Interviewer: What chemical problem does this site pose?

Designer: The target, a PilZ domain-containing protein from metagenomes, presents strands where tryptophans and other hydrophobic side chains lie among lysines and arginines. A binder must cover the greasy patches while accommodating the positive charges. Every structure and binding verdict here is computed, not measured.

Interviewer: The target sequence is: MGAKKYPRRLRAYTKVAANGTGIVRSDLIQRGQVLACQSIGFRNRTGARGNLELYIEETGTLTFIADQTTPLANRWYWYPYAQHIKEGERIEAQQASCLADDELDLHVIGYVTFGVEEVTT

The starting design, a 63-residue minibinder, is: DYRAYELLKKVGLDGYSIVPSFEVEDENGNEIILALLKDEEKDEYYFAIVSENGELLEFEFLQ

Structure prediction before any mutation:
Amino acid sequence: MGAKKYPRRLRAYTKVAANGTGIVRSDLIQRGQVLACQSIGFRNRTGARGNLELYIEETGTLTFIADQTTPLANRWYWYPYAQHIKEGERIEAQQASCLADDELDLHVIGYVTFGVEEVTT
Amino acid sequence: DYRAYELLKKVGLDGYSIVPSFEVEDENGNEIILALLKDEEKDEYYFAIVSENGELLEFEFLQ
Repeated sequence: MGAKKYPRRLRAYTKVAANGTGIVRSDLIQRGQVLACQSIGFRNRTGARGNLELYIEETGTLTFIADQTTPLANRWYWYPYAQHIKEGERIEAQQASCLADDELDLHVIGYVTFGVEEVTT
Repeated sequence: DYRAYELLKKVGLDGYSIVPSFEVEDENGNEIILALLKDEEKDEYYFAIVSENGELLEFEFLQ
């Protein structure tokens, strides 16, 4: 009856295309999976820009998780986000006032479980 | 956690702060510990995987 937990890390990288809000997104959670996020990391390798905001994104809808005022350049910021995201959702980080060619990293560390409900009905 | 700390100590990684750690299973059902580690003096992070037998399976500097 208990779901087995398998390690899962989602790594994402983007190079900002134009000055403005920089956006980096994880891959979507696969069908039948639930990701229990244990930490969400963000870094702008290139510069100190505006505020960071973290979201759960689903089909263009954003649900706010956390923010960080004025992250320093080339420094990781880790959020102990102990909530679940499910199929069709992903983690999205946005940073205000990025410059073109800024390099953004997103790293989600946690574990997945598979659709145990299907097995136990 | 105490168990995670003891396993990290066995592999020489007790000098880091544990940001989180948690227990999961590998593909064969063996218990492993995942840890995000911080070097508090350098403000640098590492990702580590340690087996329940005290073997270091992965150690990665998160640039």

Rank the binder mutations E25T and L36K against that start. Which design binds more strongly?

Designer: The start, by a wide predicted margin. Its E25, on strand 1, forms a salt bridge with target K4 and a backbone hydrogen bond with K5. Its L36, on strand 2, rests against target W78 and I109. The variant cannot be placed reliably. Losing the acid or putting charge on that greasy patch could each hurt.

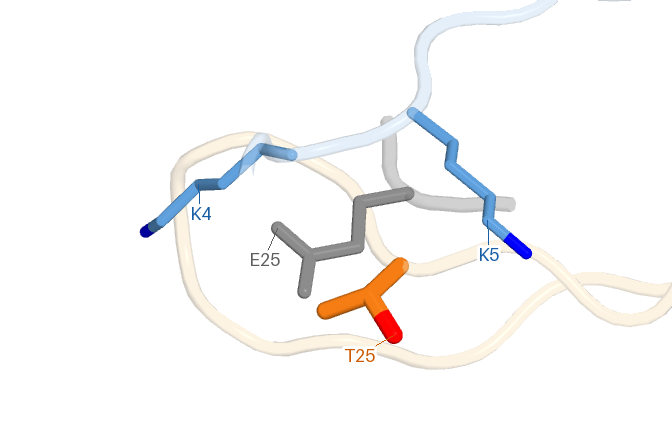
E25T overlaid on the earlier pose near target K4 and K5, with the old side chain gray, the new orange and target residues blue. The close-ups each come from a single predicted structure, whose polar contacts are dashed; the text counts only contacts that most of the models share.

Interviewer: Is Y45H an improvement?

Designer: No, it's a large predicted step backward. Y45, on strand 3, lies against target W76 and W78. With histidine, the binding pose is uncertain; the smaller, more polar ring probably covers the tryptophans less well.

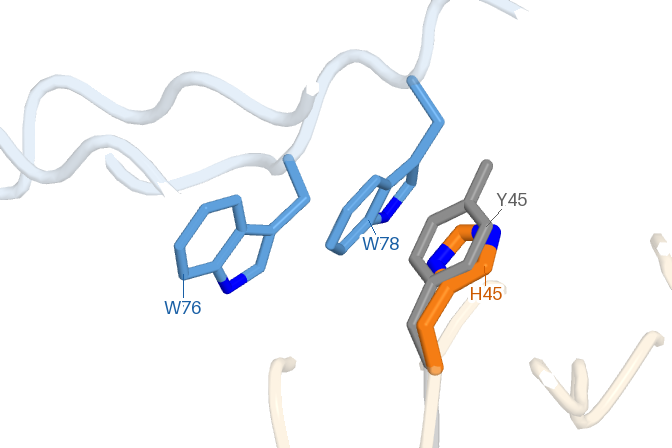
Y45H with target W76 and W78.

Interviewer: What is the net effect of F22G, Y45F and L62Y?

Designer: A predicted loss, with no dependable pose. Glycine removes the strand 1 ring that meets target Q38, I109, G110 and Y111. Position 45 loses its hydroxyl, and loop residue 62 grows bulkier beside target W78 and H107. The blame can't be divided.

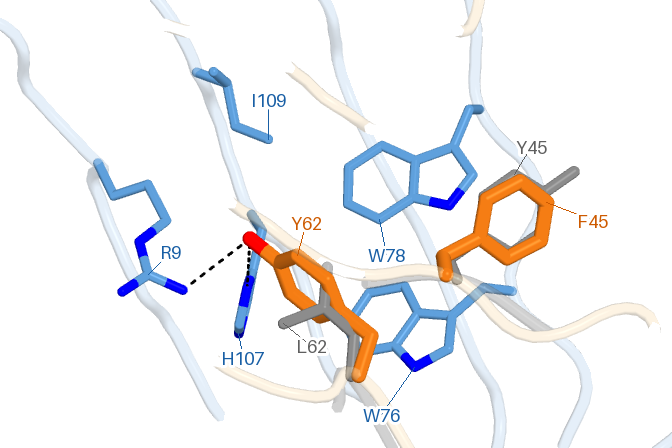
L62Y and Y45F with target W76, W78 and H107.

Interviewer: Do V24A and L62I make a better binder?

Designer: Yes, a better predicted binder, and this becomes the current lead. On strand 1, alanine keeps target K5 and P7 but gives up Y111. I62 adds target W76 to W78 and H107, and binder I32 now reaches target P7. The pair may let the surfaces settle closer, though neither mutation is isolated.

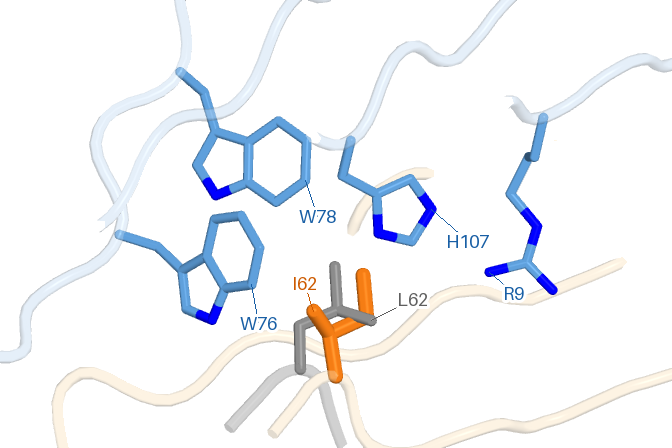
L62I with target W76, W78 and H107.

Interviewer: Are D26F and E60Q a gain or a loss?

Designer: A large predicted loss, leaving the pose unresolved. D26, on strand 1, only grazes target Y6, while E60, on strand 4, forms salt bridges with target R9 and R11. Both acids disappear beside a positive surface, but the added ring could also be responsible.

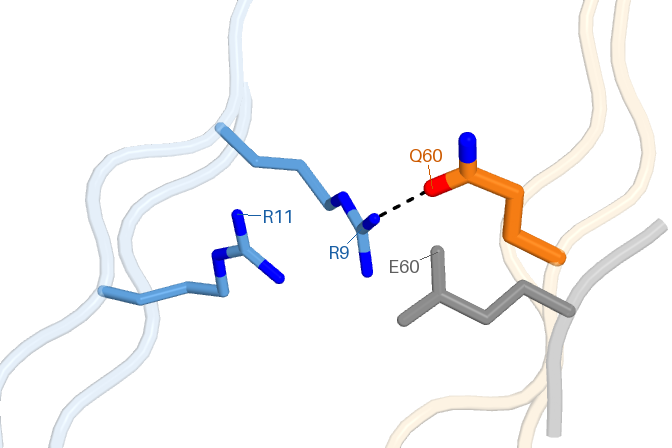
E60Q with target R9 and R11.

Interviewer: Judge E25Y, Y45H and F47Y. Does binding drop?

Designer: Yes, sharply in the prediction. Y25 preserves the contacts with target K4 and K5, and Y47, on strand 3, those with target R9 and I109. H45 hydrogen-bonds to target W78 but loses W76, and binder F22 slips off target I109. Histidine is a suspect, given its earlier result alone.

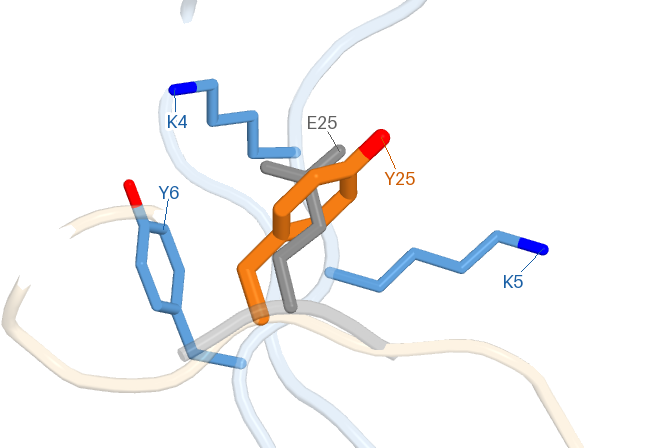
E25Y with target K4, K5 and Y6.

Interviewer: Rank L36D against the current lead.

Designer: The lead is predicted to bind far more strongly, and the variant finds no convincing pose. Aspartate replaces the leucine against target W78 and I109, where stripping water from a charge is probably costly.

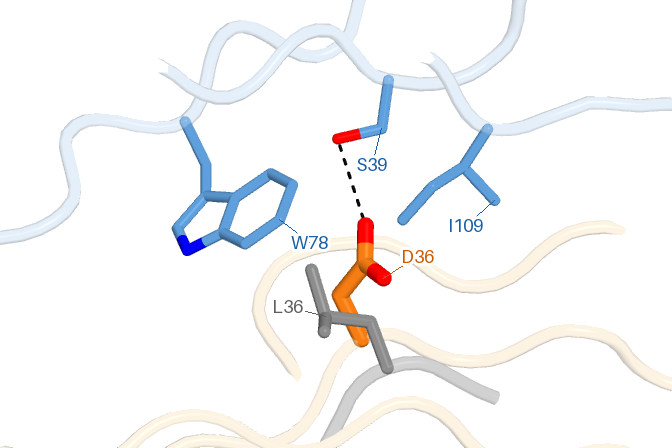
L36D with target W78 and I109.

Interviewer: Do E25P, D26E and I62V improve things?

Designer: No, they're a major predicted setback, with no trustworthy pose. Proline lacks the backbone NH used in strand pairing, which could disrupt the bond to target K5. But the acid near target Y6 also lengthens, and valine offers target W76, W78 and H107 less surface.

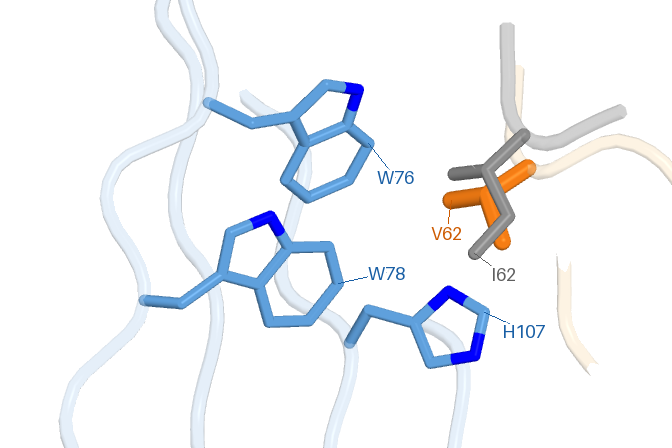
I62V with target W76, W78 and H107.

Interviewer: What is the net effect of E25D?

Designer: A predicted gain, so D25 joins the lead. In the outgoing lead, E25 leans on target K4 and pairs with the backbone of K5. Aspartate keeps that pairing and adds a hydrogen bond to the same backbone. Its shorter reach seems to suit the strand edge.

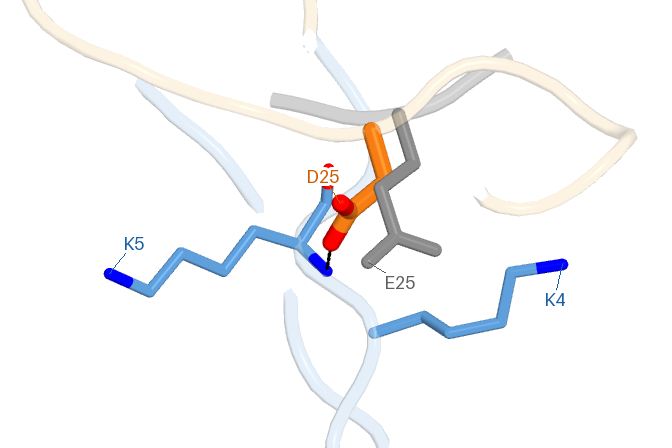
E25D with target K4 and K5.

Interviewer: Is the version with P20N, F47Y and Q63N a better binder?

Designer: Yes, by prediction, and all three carry forward. P20, on strand 1, only brushes target Q38 and S39; asparagine hydrogen-bonds to the Q38 backbone and to S39. Y47 still meets target R9 and I109. Terminal N63 keeps a backbone bond to target R43 but loses the one to W76. Binder L36 also leaves target I109, and binder E58 loses its bridge to target R9. The new hydrogen bonds may outweigh those losses, but no mutation earns sole credit.

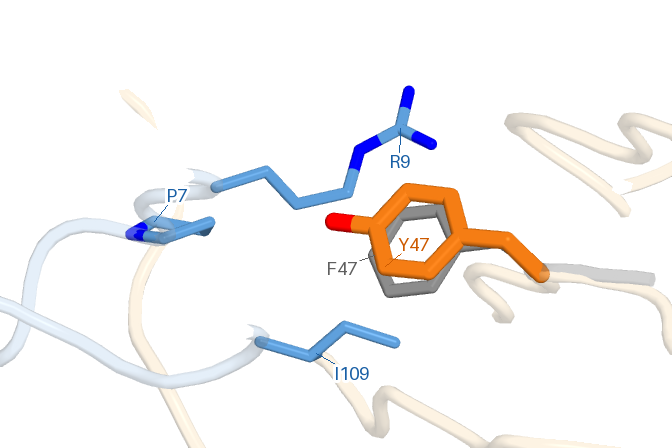
F47Y with target R9 and I109.

Interviewer: Is Y47E a gain or a loss?

Designer: Seemingly a wash in the prediction, so Y47 stays. Glutamate keeps contact with target R9 and I109 and adds a salt bridge to R9. Binder E58 regains that arginine while E60 loses it, and binder L34 shifts from target P7 to I109. The interactions appear mostly to be redistributed.

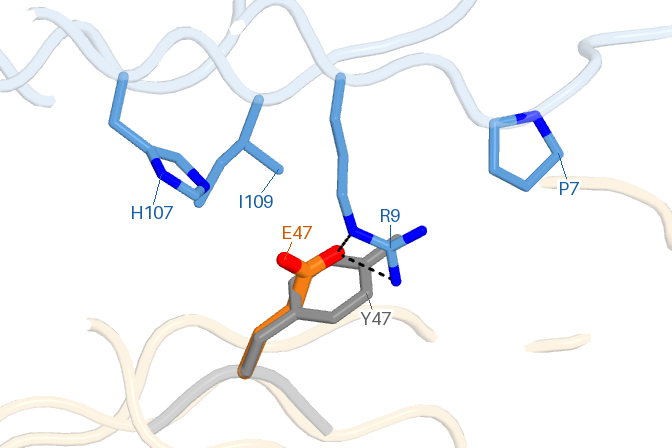
Y47E with target P7, R9 and I109.

Interviewer: Does binding drop with E6Q, L34V and K42E?

Designer: No, predicted binding holds steady, and the lead is unchanged. Binder positions 6, in the helix, and 42, in a loop, make no lasting target contact before or after. On strand 2, valine touches target P7 as leucine does, so a smaller hydrophobic group seems sufficient.

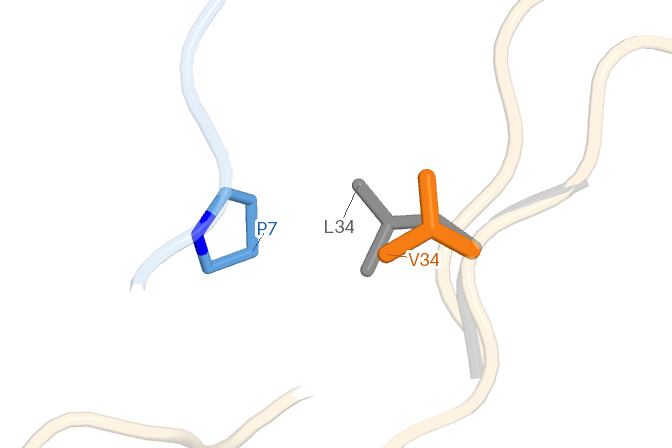
L34V with target P7.

Interviewer: Rank L36M with I62V against the lead.

Designer: The lead has much stronger predicted binding. Methionine keeps target W78 and adds I109, while valine keeps target W76 and W78 but loses H107. That lost contact may matter, as may methionine's flexibility; this round can't separate them.

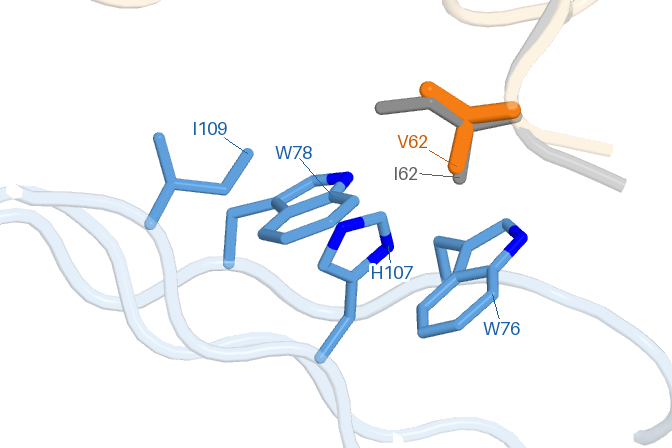
I62V with target W76, W78 and H107.

Interviewer: Is D43K an improvement?

Designer: No, it's predicted to be on par, and D43 stays. This strand 3 aspartate forms a salt bridge with target R75, whereas lysine has no steady partner. The bridge apparently contributes little, perhaps because water competes for it.

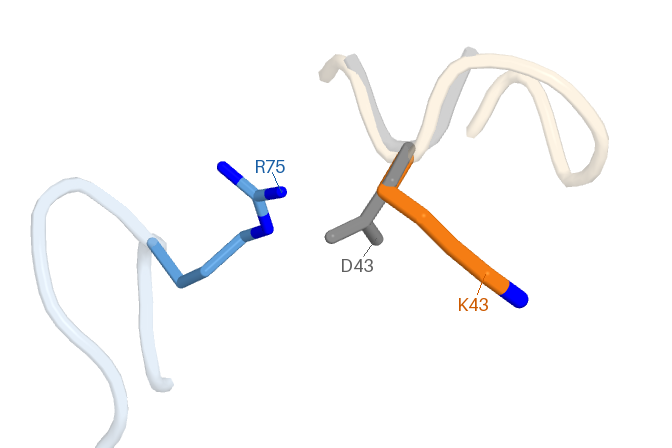
D43K with target R75.

Interviewer: What is the net effect of A24E and L36Q?

Designer: A heavy predicted loss, and the pose becomes doubtful. A long acid replaces the alanine against target K5 and P7, and an amide replaces the leucine against target W78. Either could spoil a close nonpolar fit.

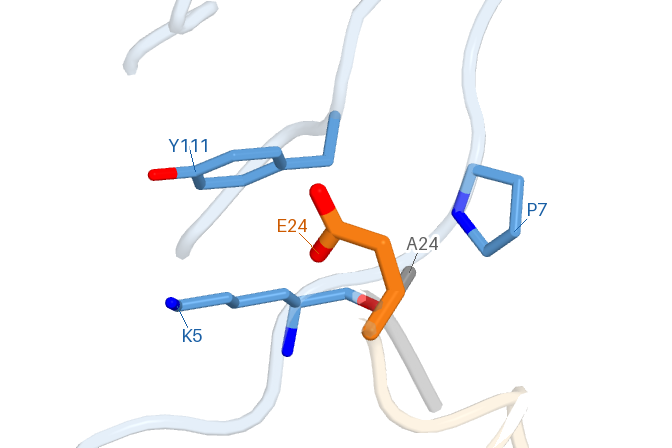
A24E overlaid on the earlier pose near target K5, P7 and Y111.

Interviewer: Do L34Y and Y47E give a better binder?

Designer: No, a much poorer one by prediction. Y34 trades target P7 for I109. E47 bridges target R9 and R11 but leaves I109, and R9 again swaps binder E60 for E58. Since Y47E alone is neutral, the bulky tyrosine, by itself or in combination, is the likelier cause.

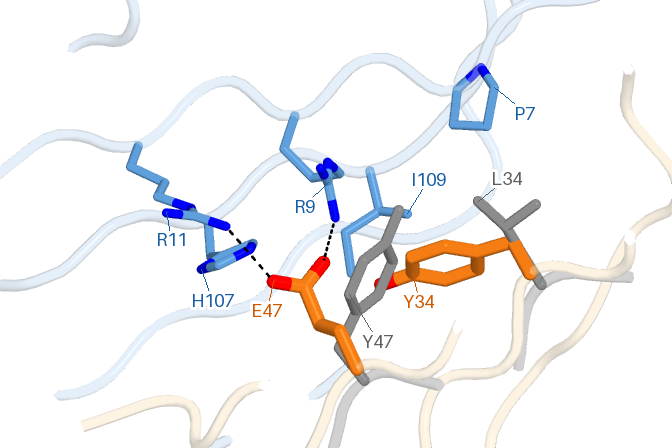
Y47E and L34Y with target P7, R9, R11 and I109.

Interviewer: Is E60L a gain or a loss?

Designer: Neither, according to the prediction, so E60 remains. Leucine gives up the salt bridges to target R9 and R11 and just skims R9. Those bridges seem dispensable here, which weakens the case against E60Q in the earlier pair.

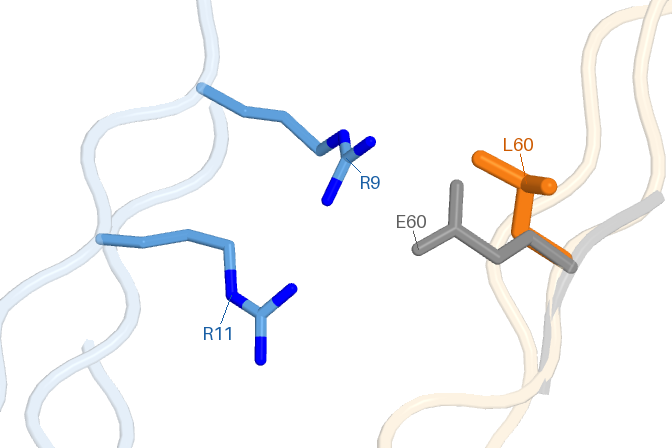
E60L with target R9 and R11.

Interviewer: Judge L36I with Y47F. Does binding drop?

Designer: Yes, predicted binding falls steeply. I36 meets target I109 as well as W78, and F47 keeps target R9 and I109. Binder V19 gains target W78, but N20 loses its hydrogen bond to target S39. Isoleucine's different branching may shift the fit, though the contacts don't clearly explain so large a fall.

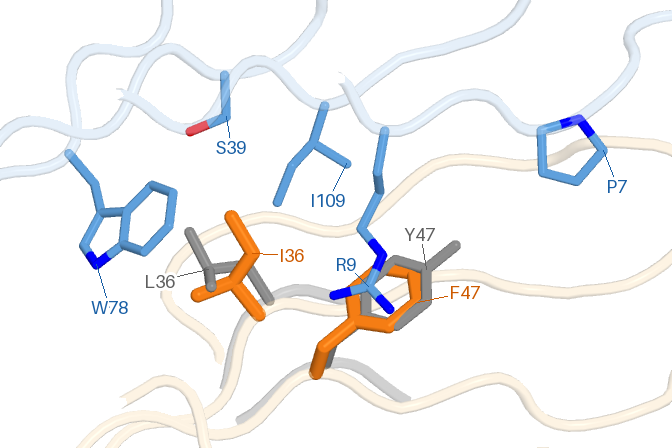
L36I and Y47F with target R9, S39, W78 and I109.

Interviewer: Rank L36Y against the lead.

Designer: The lead is far stronger in the prediction, and the variant has no reliable placement. Tyrosine may be too bulky for leucine's space beside target W78. Together with the aspartate result, this suggests that both shape and hydrophobicity matter here.

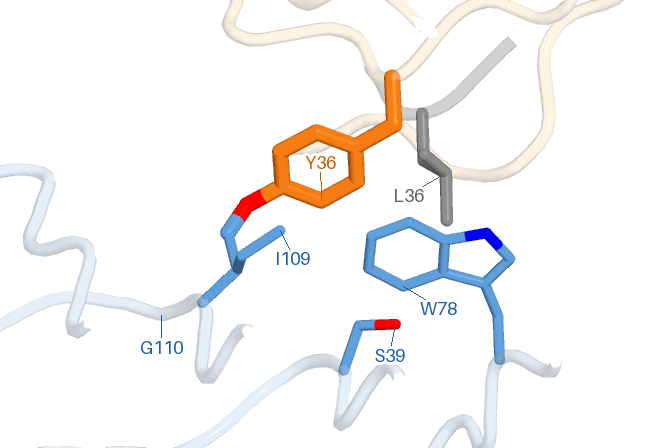
L36Y with target W78 and I109.

Interviewer: Which design comes out best overall?

Designer: The one carrying P20N, V24A, E25D, F47Y, L62I and Q63N. It has a confidently modelled interface and far better predicted binding than the start.

Its sequence is: DYRAYELLKKVGLDGYSIVNSFEADDENGNEIILALLKDEEKDEYYYAIVSENGELLEFEFIN

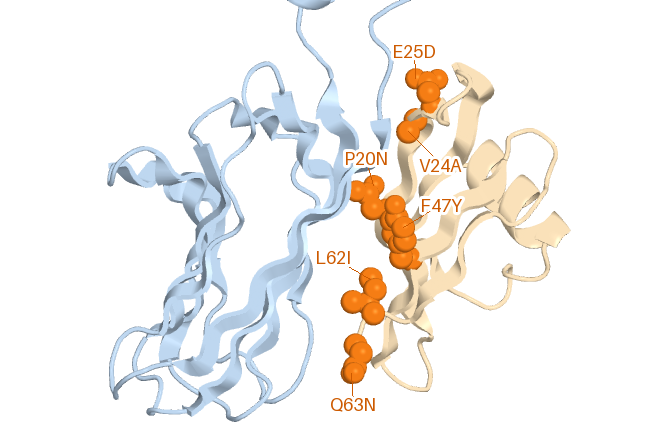
The whole final complex, target pale blue and binder pale orange, with side chains that differ from the start as orange spheres.

Interviewer: What does this target want from a binder?

Designer: The predictions favor a closely fitted hydrophobic center: binder L36 against target W78, Y45 across W76 and W78, and I62 reaching both tryptophans and H107. Binder F22 covers the patch around target I109 and Y111, while A24, I32 and a modest hydrophobic residue at 34 meet target P7.

At the edges, they favor D25 bonding to the target K5 backbone and N20 bonding to target Q38 and S39, although the evidence for N20, A24 and I62 comes from combined mutations. Binder position 47 accepts tyrosine or glutamate, and the salt bridges from D43 and E60 each appear optional.

They argue most clearly against histidine at 45 and against replacing L36, since every variant altered there fares much worse. Glycine at 22, glutamate at 24, proline at 25, tyrosine at 34 and valine at 62 also look risky, though each appears only alongside other mutations.